Biochemist: How does a small protein grip a site made largely of loops, where greasy side chains lie among hydroxyls and charges? The target is an Lcl C-terminal domain-containing protein from Nitrospira.

Target sequence: MLKRFLGSMGIILACTMPSFAVPLESWDDKIPNGSQRFKVLSEFNDEAVLDKETQLVWERAPYSLSFIWKDARGSCPFKIIGGRRGWRLPSFVELMSLVDPTANASPLLPPGHPFSNIHAVPGDFYWSATTSADVTTDAWEVFFGQGTTGPGDKMQMHFVWCVRGPMNADQY

Starting minibinder, 63 residues: MKEKIEKLLKKYFKEVTIVYDPETDSYEITVKNKKGRERTVRLKAEALKDVNEIIEFLGGFRQ

Here is the predicted structure of the unmutated complex.
């Protein structure tokens, strides 16, 4: 009798609690201060940044080069940043995770962030790896000057901000 | 500065073209490797002093 009640409550808790409570609670625990959210990684010679909200590792100072989408997608795997390989073009959701629409200054990144060389004047878009579902010759892009997004023609030339992640990218 | 970059890139590539875009204050740099393949990159004019980024990125394309 007692063991059956514990099993029933366990099933109810498993059905109702883990899938909803954990994602919502983690989602609400944003780190609004960029100096607390971002850690410059000494193991990457201070050339990469851990984002504690996503566990992604970003290049600290992206290049001032822009590319058509095909070449942008191919550019990150060539890089050795902080002595490490395994870099890729971020997905749209990953790239958008860096946008802080409440920031008072361009680029719209969390205040106190450790990044440098982020281009944010009109026309300075960043490519994501995400192809538009509606127009497959387009990919999603982010403008950090205003935190705006849109699909862009893949033959346009945009900047690249390479990402690794999570920290287990060194699997061999 | 543009001429210095063009001269440097011509040591590595069969053909080099550099076109300034005043609307974006950027250089469009097109290189052709020995196999005849082309690649184009755009560099902000303010970053022109950092020509090593161009050489590092394009280094794998030289072949």

Structural biologist: It has to cover the nonpolar patches while satisfying the polar groups. Every structure here is a model, and every effect on binding is predicted by scoring those models, not measured. Each trial is compared with the incumbent, the best design so far.

Biochemist: The first trial is A47Y, in a binder loop where alanine only grazes the target's Ser64. Would the variant bind more weakly or more strongly?

Structural biologist: Probably neither; the predictions are roughly equal. Tyr47 lies against the target's Ser64, His119 and Phe159 and hydrogen-bonds to His119 and Asp124. But the binder's Lys44 loses its packing on His119 and Phe159, so one contact may simply replace another.

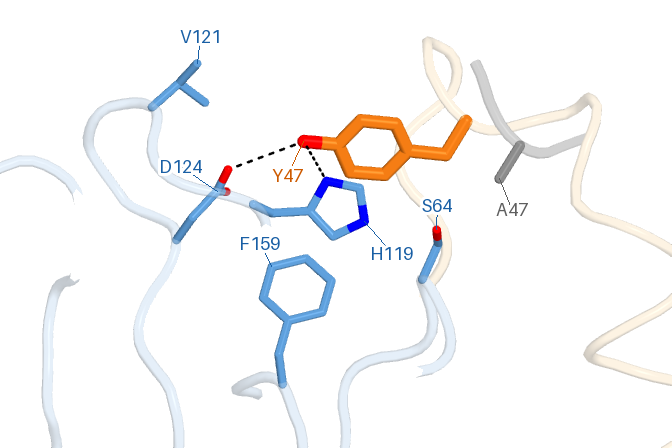
A47Y near the target's Ser64, His119, Asp124 and Phe159, with the old side chain gray, the new one orange and target residues blue. In every panel, a dashed line is a polar contact in that particular model; only those that persist from model to model count as bonds in the text.

Biochemist: F57T changes the binder's second helix, where phenylalanine rests on the target's Phe67 and Ser75. Is binding tightened or loosened?

Structural biologist: Seemingly neither, in the model. Threonine touches the target's Leu65 and Phe67, suggesting that an aromatic ring is dispensable here.

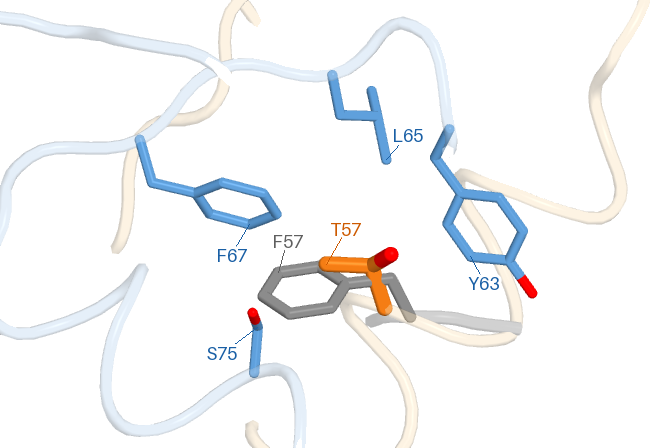
F57T beside the target's Leu65, Phe67 and Ser75.

Biochemist: Next, V41A together with A47Y. Val41, on the binder's third strand, contacts the target's Phe67, while Ala47 skims Ser64. Does the pair strengthen the hold?

Structural biologist: Yes, predicted binding is far stronger, and both substitutions enter the incumbent. Ala41 meets the target's Leu65 and Phe67, Tyr47 hydrogen-bonds to Asp124, and the binder's Arg42 gains a backbone hydrogen bond to Ser66. Since A47Y alone changes little, I infer that the smaller residue lets the strand settle closer. V41A is not tested alone, so the gain may need both.

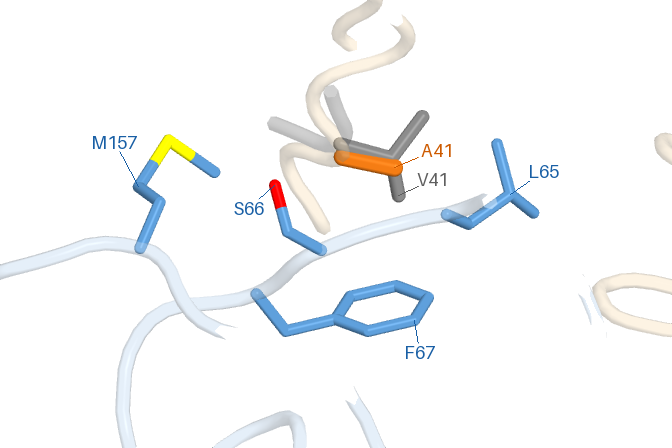
V41A with the target's Leu65, Ser66 and Phe67.

Biochemist: On that strand, Leu43 sits against the target's Ser64 and Leu65. Is L43I an improvement or a regression?

Structural biologist: Neither; it is predicted to perform on par. Isoleucine keeps both contacts, so either branching pattern appears to fit.

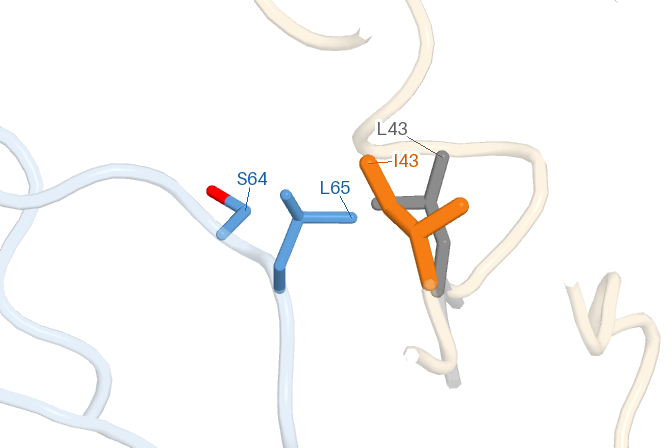
L43I against the target's Ser64 and Leu65.

Biochemist: K44P comes with K49I. The binder's Lys44 forms a salt bridge with the target's Asp124, and its loop residue Lys49 hydrogen-bonds to Asn117. Is affinity likely to rise or fall?

Structural biologist: It is predicted to fall sharply, and the model cannot place the binder reliably. Neither new side chain can make those polar contacts, and proline may distort the strand, but I cannot divide the blame.

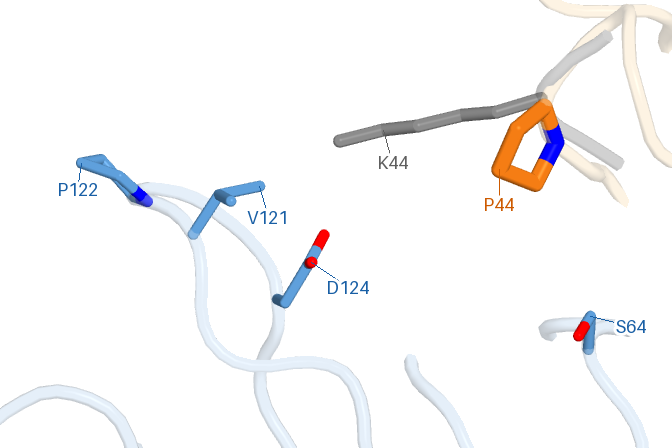
K44P, with the variant laid onto the earlier design's pose, near the target's Val121, Pro122 and Asp124.

Biochemist: Y47F removes the hydroxyl from a ring that touches the target's Ser64, His119 and Phe159 and hydrogen-bonds to Asp124. Does that favor binding or disfavor it?

Structural biologist: The prediction disfavors it. Phenylalanine retains only Ser64 and His119, and the binder's Arg42 loses a backbone hydrogen bond to Ser66. The hydroxyl plausibly helps seat the ring on this partly polar patch.

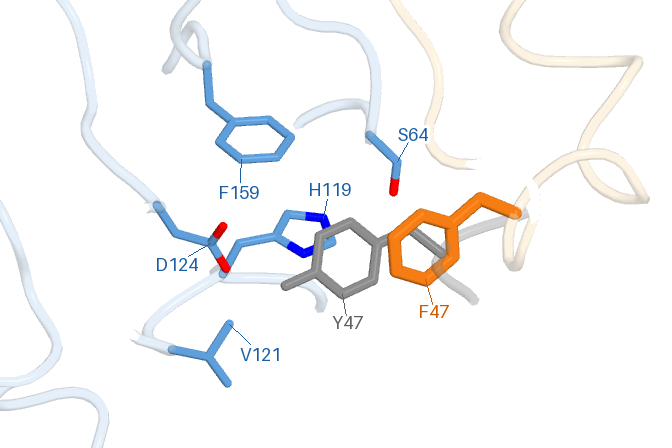
Y47F near the target's Ser64, His119, Asp124 and Phe159.

Biochemist: The binder's Phe57 now touches the target's Tyr63, Leu65, Phe67, Ser75 and Lys79. Would F57M bind more weakly or more strongly?

Structural biologist: More strongly, the model suggests, and it becomes the incumbent. Methionine keeps just Tyr63 and Leu65, while the binder's Leu58 also reaches Leu65. The contacts alone don't explain the gain; perhaps a flexible chain fits better than a rigid ring while offering more reach than threonine.

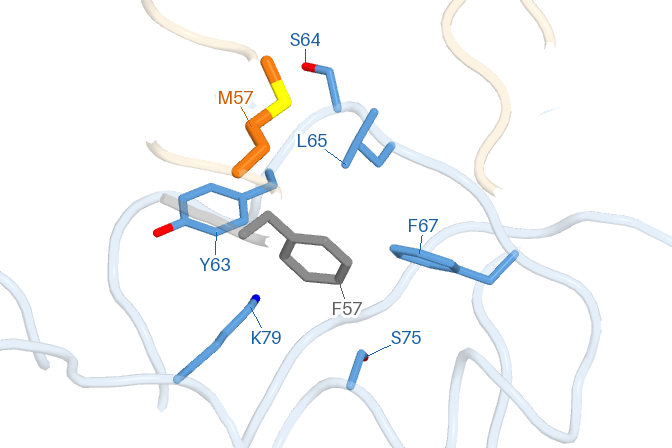
F57M among the target's Tyr63, Leu65, Phe67, Ser75 and Lys79.

Biochemist: Consider Y47L with F61Y. Tyr47 covers the target's Ser64, His119 and Phe159 and bonds to Asp124; Phe61, on the binder's second helix, leans on the target's Phe78. Tightened or loosened?

Structural biologist: Greatly loosened, by the look of the prediction. Leu47 keeps only Ser64 and His119, and Tyr61 finds no stable partner. Either loss could be responsible.

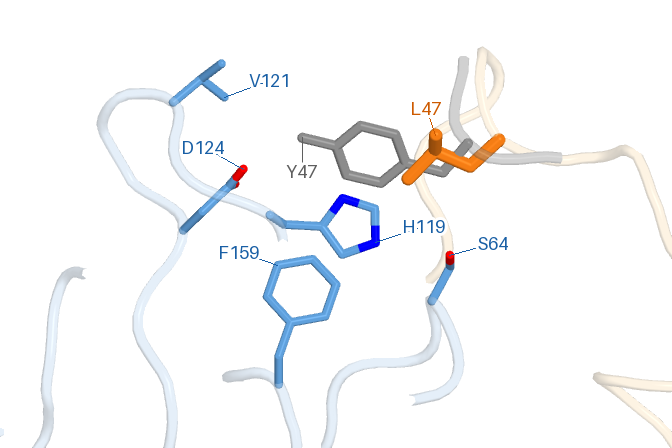
Y47L near the target's Ser64, His119, Asp124 and Phe159.

Biochemist: The binder's helical Glu56 packs against the target's Tyr63 and shares a backbone hydrogen bond with it. Does E56S strengthen the hold?

Structural biologist: No, predicted binding stays roughly where it is. Serine gives up the packing but keeps the hydrogen bond, so the long acidic side chain seems to add little.

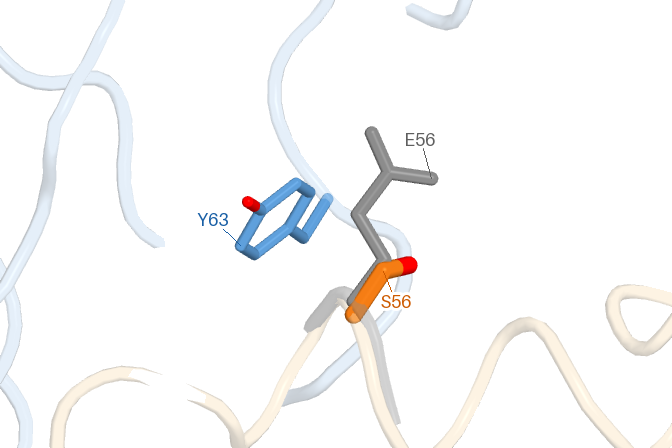
E56S beside the target's Tyr63.

Biochemist: K44E reverses the charge of the binder lysine paired with the target's Asp124. Improvement or regression?

Structural biologist: A large predicted regression. Glutamate puts a negative charge next to Asp124, and repulsion probably unsettles the neighborhood: the binder's Tyr47 loses Asp124 and Phe159, and its Ala41 loses Leu65. New contacts from the binder's helix evidently don't compensate.

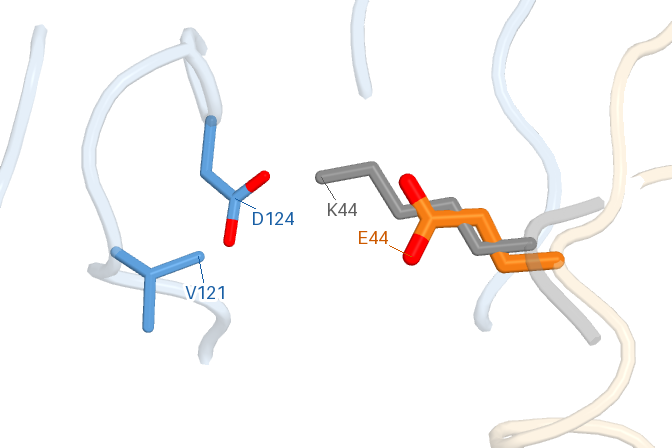
K44E near the target's Val121 and Asp124.

Biochemist: Arg39, on the binder's third strand, lies along the target's Phe67, Asp71 and Phe78 and hydrogen-bonds to the Gly74 backbone. Is R39M likely to gain or lose affinity?

Structural biologist: It is predicted to gain, and becomes the incumbent. Methionine nestles against the target's Phe67, Asp71 and Ser75, perhaps covering this surface without the cost of burying a charge. The gain comes even though the binder's Lys44 and Tyr47 lose their bonds to Asp124, and Arg42 loses a backbone bond to Ser66.

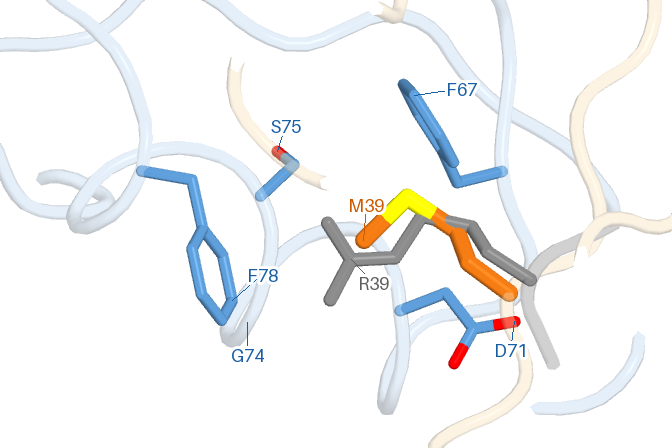
R39M among the target's Phe67, Asp71, Gly74, Ser75 and Phe78.

Biochemist: In this background, the binder's Leu43 still contacts the target's Ser64 and Leu65. Does L43I favor binding or disfavor it?

Structural biologist: Neither, according to the model. Isoleucine again holds both partners. The binder's Met39 picks up Phe78 and Arg42 regains its bond to Ser66, without evident benefit, so Leu43 stays.

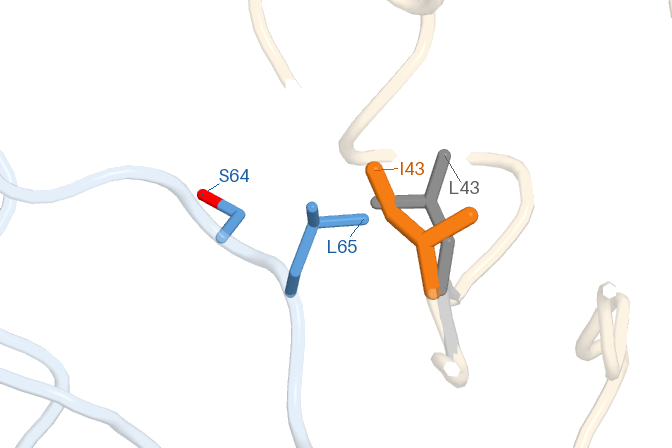
L43I next to the target's Ser64 and Leu65.

Biochemist: A41M lengthens the binder side chain facing the target's Leu65 and Phe67. Weaker or stronger?

Structural biologist: Weaker, the prediction says. Methionine touches the same pair, but the binder's Leu58 loses Leu65. Together with the valine result, this suggests a space too tight for extra bulk.

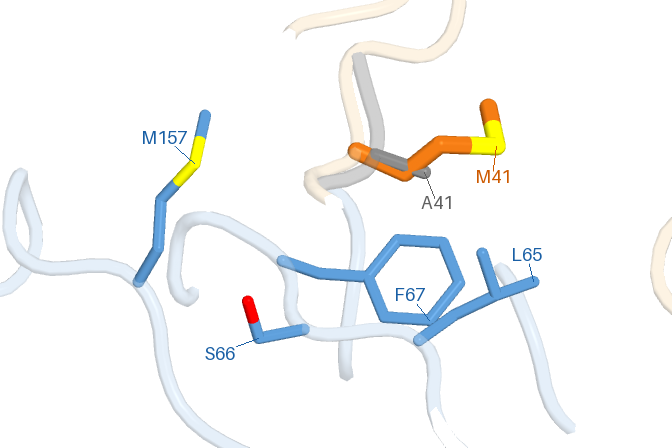
A41M with the target's Leu65, Ser66 and Phe67.

Biochemist: Take Y47H with F61V. The binder's Tyr47 currently rests on the target's Ser64 and His119, and its Phe61 on Phe78. Is binding tightened or loosened?

Structural biologist: Loosened, in the prediction. Histidine preserves both contacts, whereas valine has no lasting hold on the target. Losing the aromatic pairing with Phe78 could matter, but so could the smaller ring at 47.

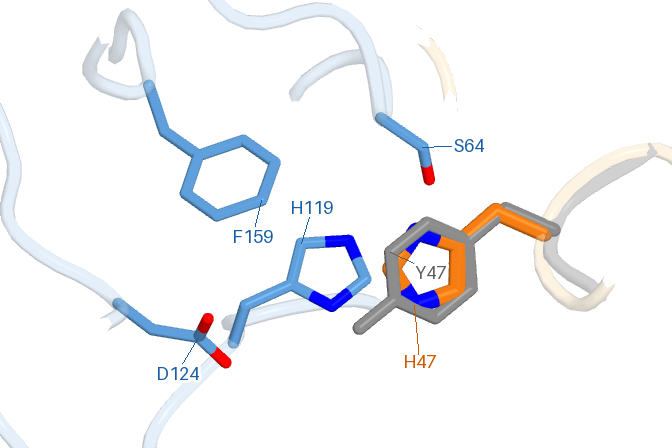
Y47H near the target's Ser64, His119, Asp124 and Phe159.

Biochemist: Y47S keeps a hydroxyl but removes the ring that lies on the target's Ser64 and His119. Does it strengthen the hold?

Structural biologist: No, predicted binding gets much weaker. Serine scarcely reaches either residue, and the binder's Met39 slips off the target's Ser75. Tyrosine's size apparently matters even without its bond to Asp124.

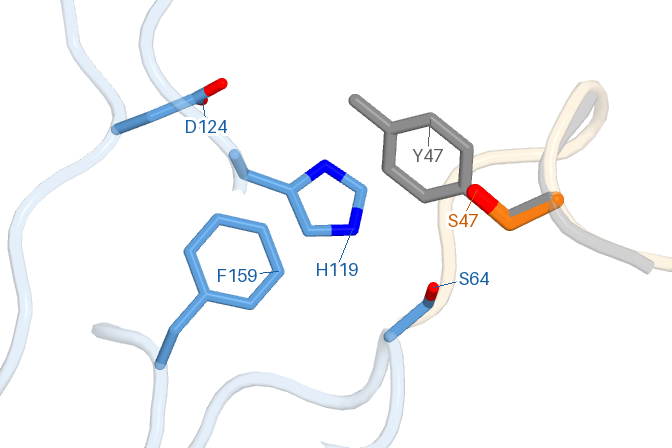
Y47S near the target's Ser64, His119, Asp124 and Phe159.

Biochemist: The binder's Lys44 now has no persistent contact with the target. Is K44L an improvement or a regression?

Structural biologist: Neither; the two are predicted to be on par. Leucine finds no partner either, though the binder's Tyr47 gains a hydrogen bond to His119. With the salt bridge already gone, the positive charge seems expendable.

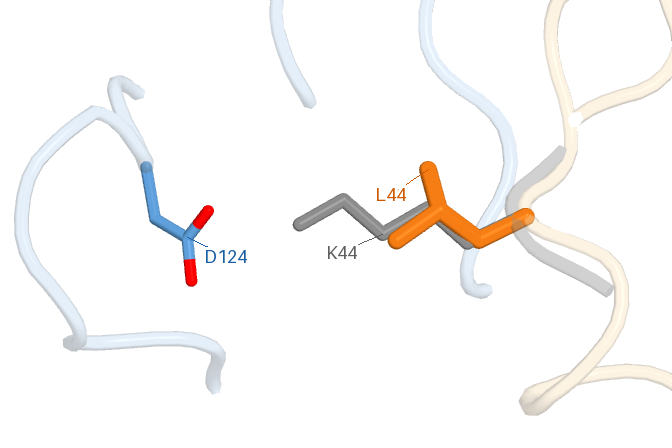
K44L near the target's Asp124.

Biochemist: Which design comes out best overall?

Structural biologist: The one carrying R39M, V41A, A47Y and F57M. It is predicted to bind far better than the starting design, with a confidently modelled interface.

Final sequence: MKEKIEKLLKKYFKEVTIVYDPETDSYEITVKNKKGREMTARLKAEYLKDVNEIIEMLGGFRQ

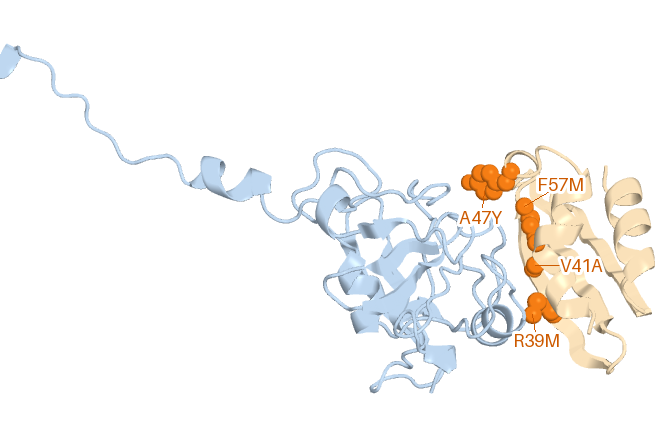
The whole final complex, with the target pale blue, the binder pale orange and side chains that differ from the start as orange spheres.

Biochemist: So what does this target want from a binder?

Structural biologist: The predictions favor a strand running along the target's Ser64 to Phe67, with backbone hydrogen bonds from binder Arg42 to Ser66 and from binder Thr40 to Asp71. On that strand, they favor methionine at 39 against Phe67, a small alanine at 41, and leucine or isoleucine at 43. Loop position 47 does best as tyrosine, over the target's Ser64 and His119. On the binder's helix, Met57 and Leu58 cover the target's Leu65, and Phe61 meets Phe78, although its own contribution is never isolated. Position 56 accepts glutamate or serine, and 44 can be leucine in the final background.

The predictions argue against bulk at 41, against stripping the ring or hydroxyl from Tyr47, and against an acid at 44 beside the target's Asp124. Proline at 44 combined with isoleucine at 49 is also disfavored. Overall, they favor a close fit around the target's Leu65 and Phe67, even at the price of some polar contacts.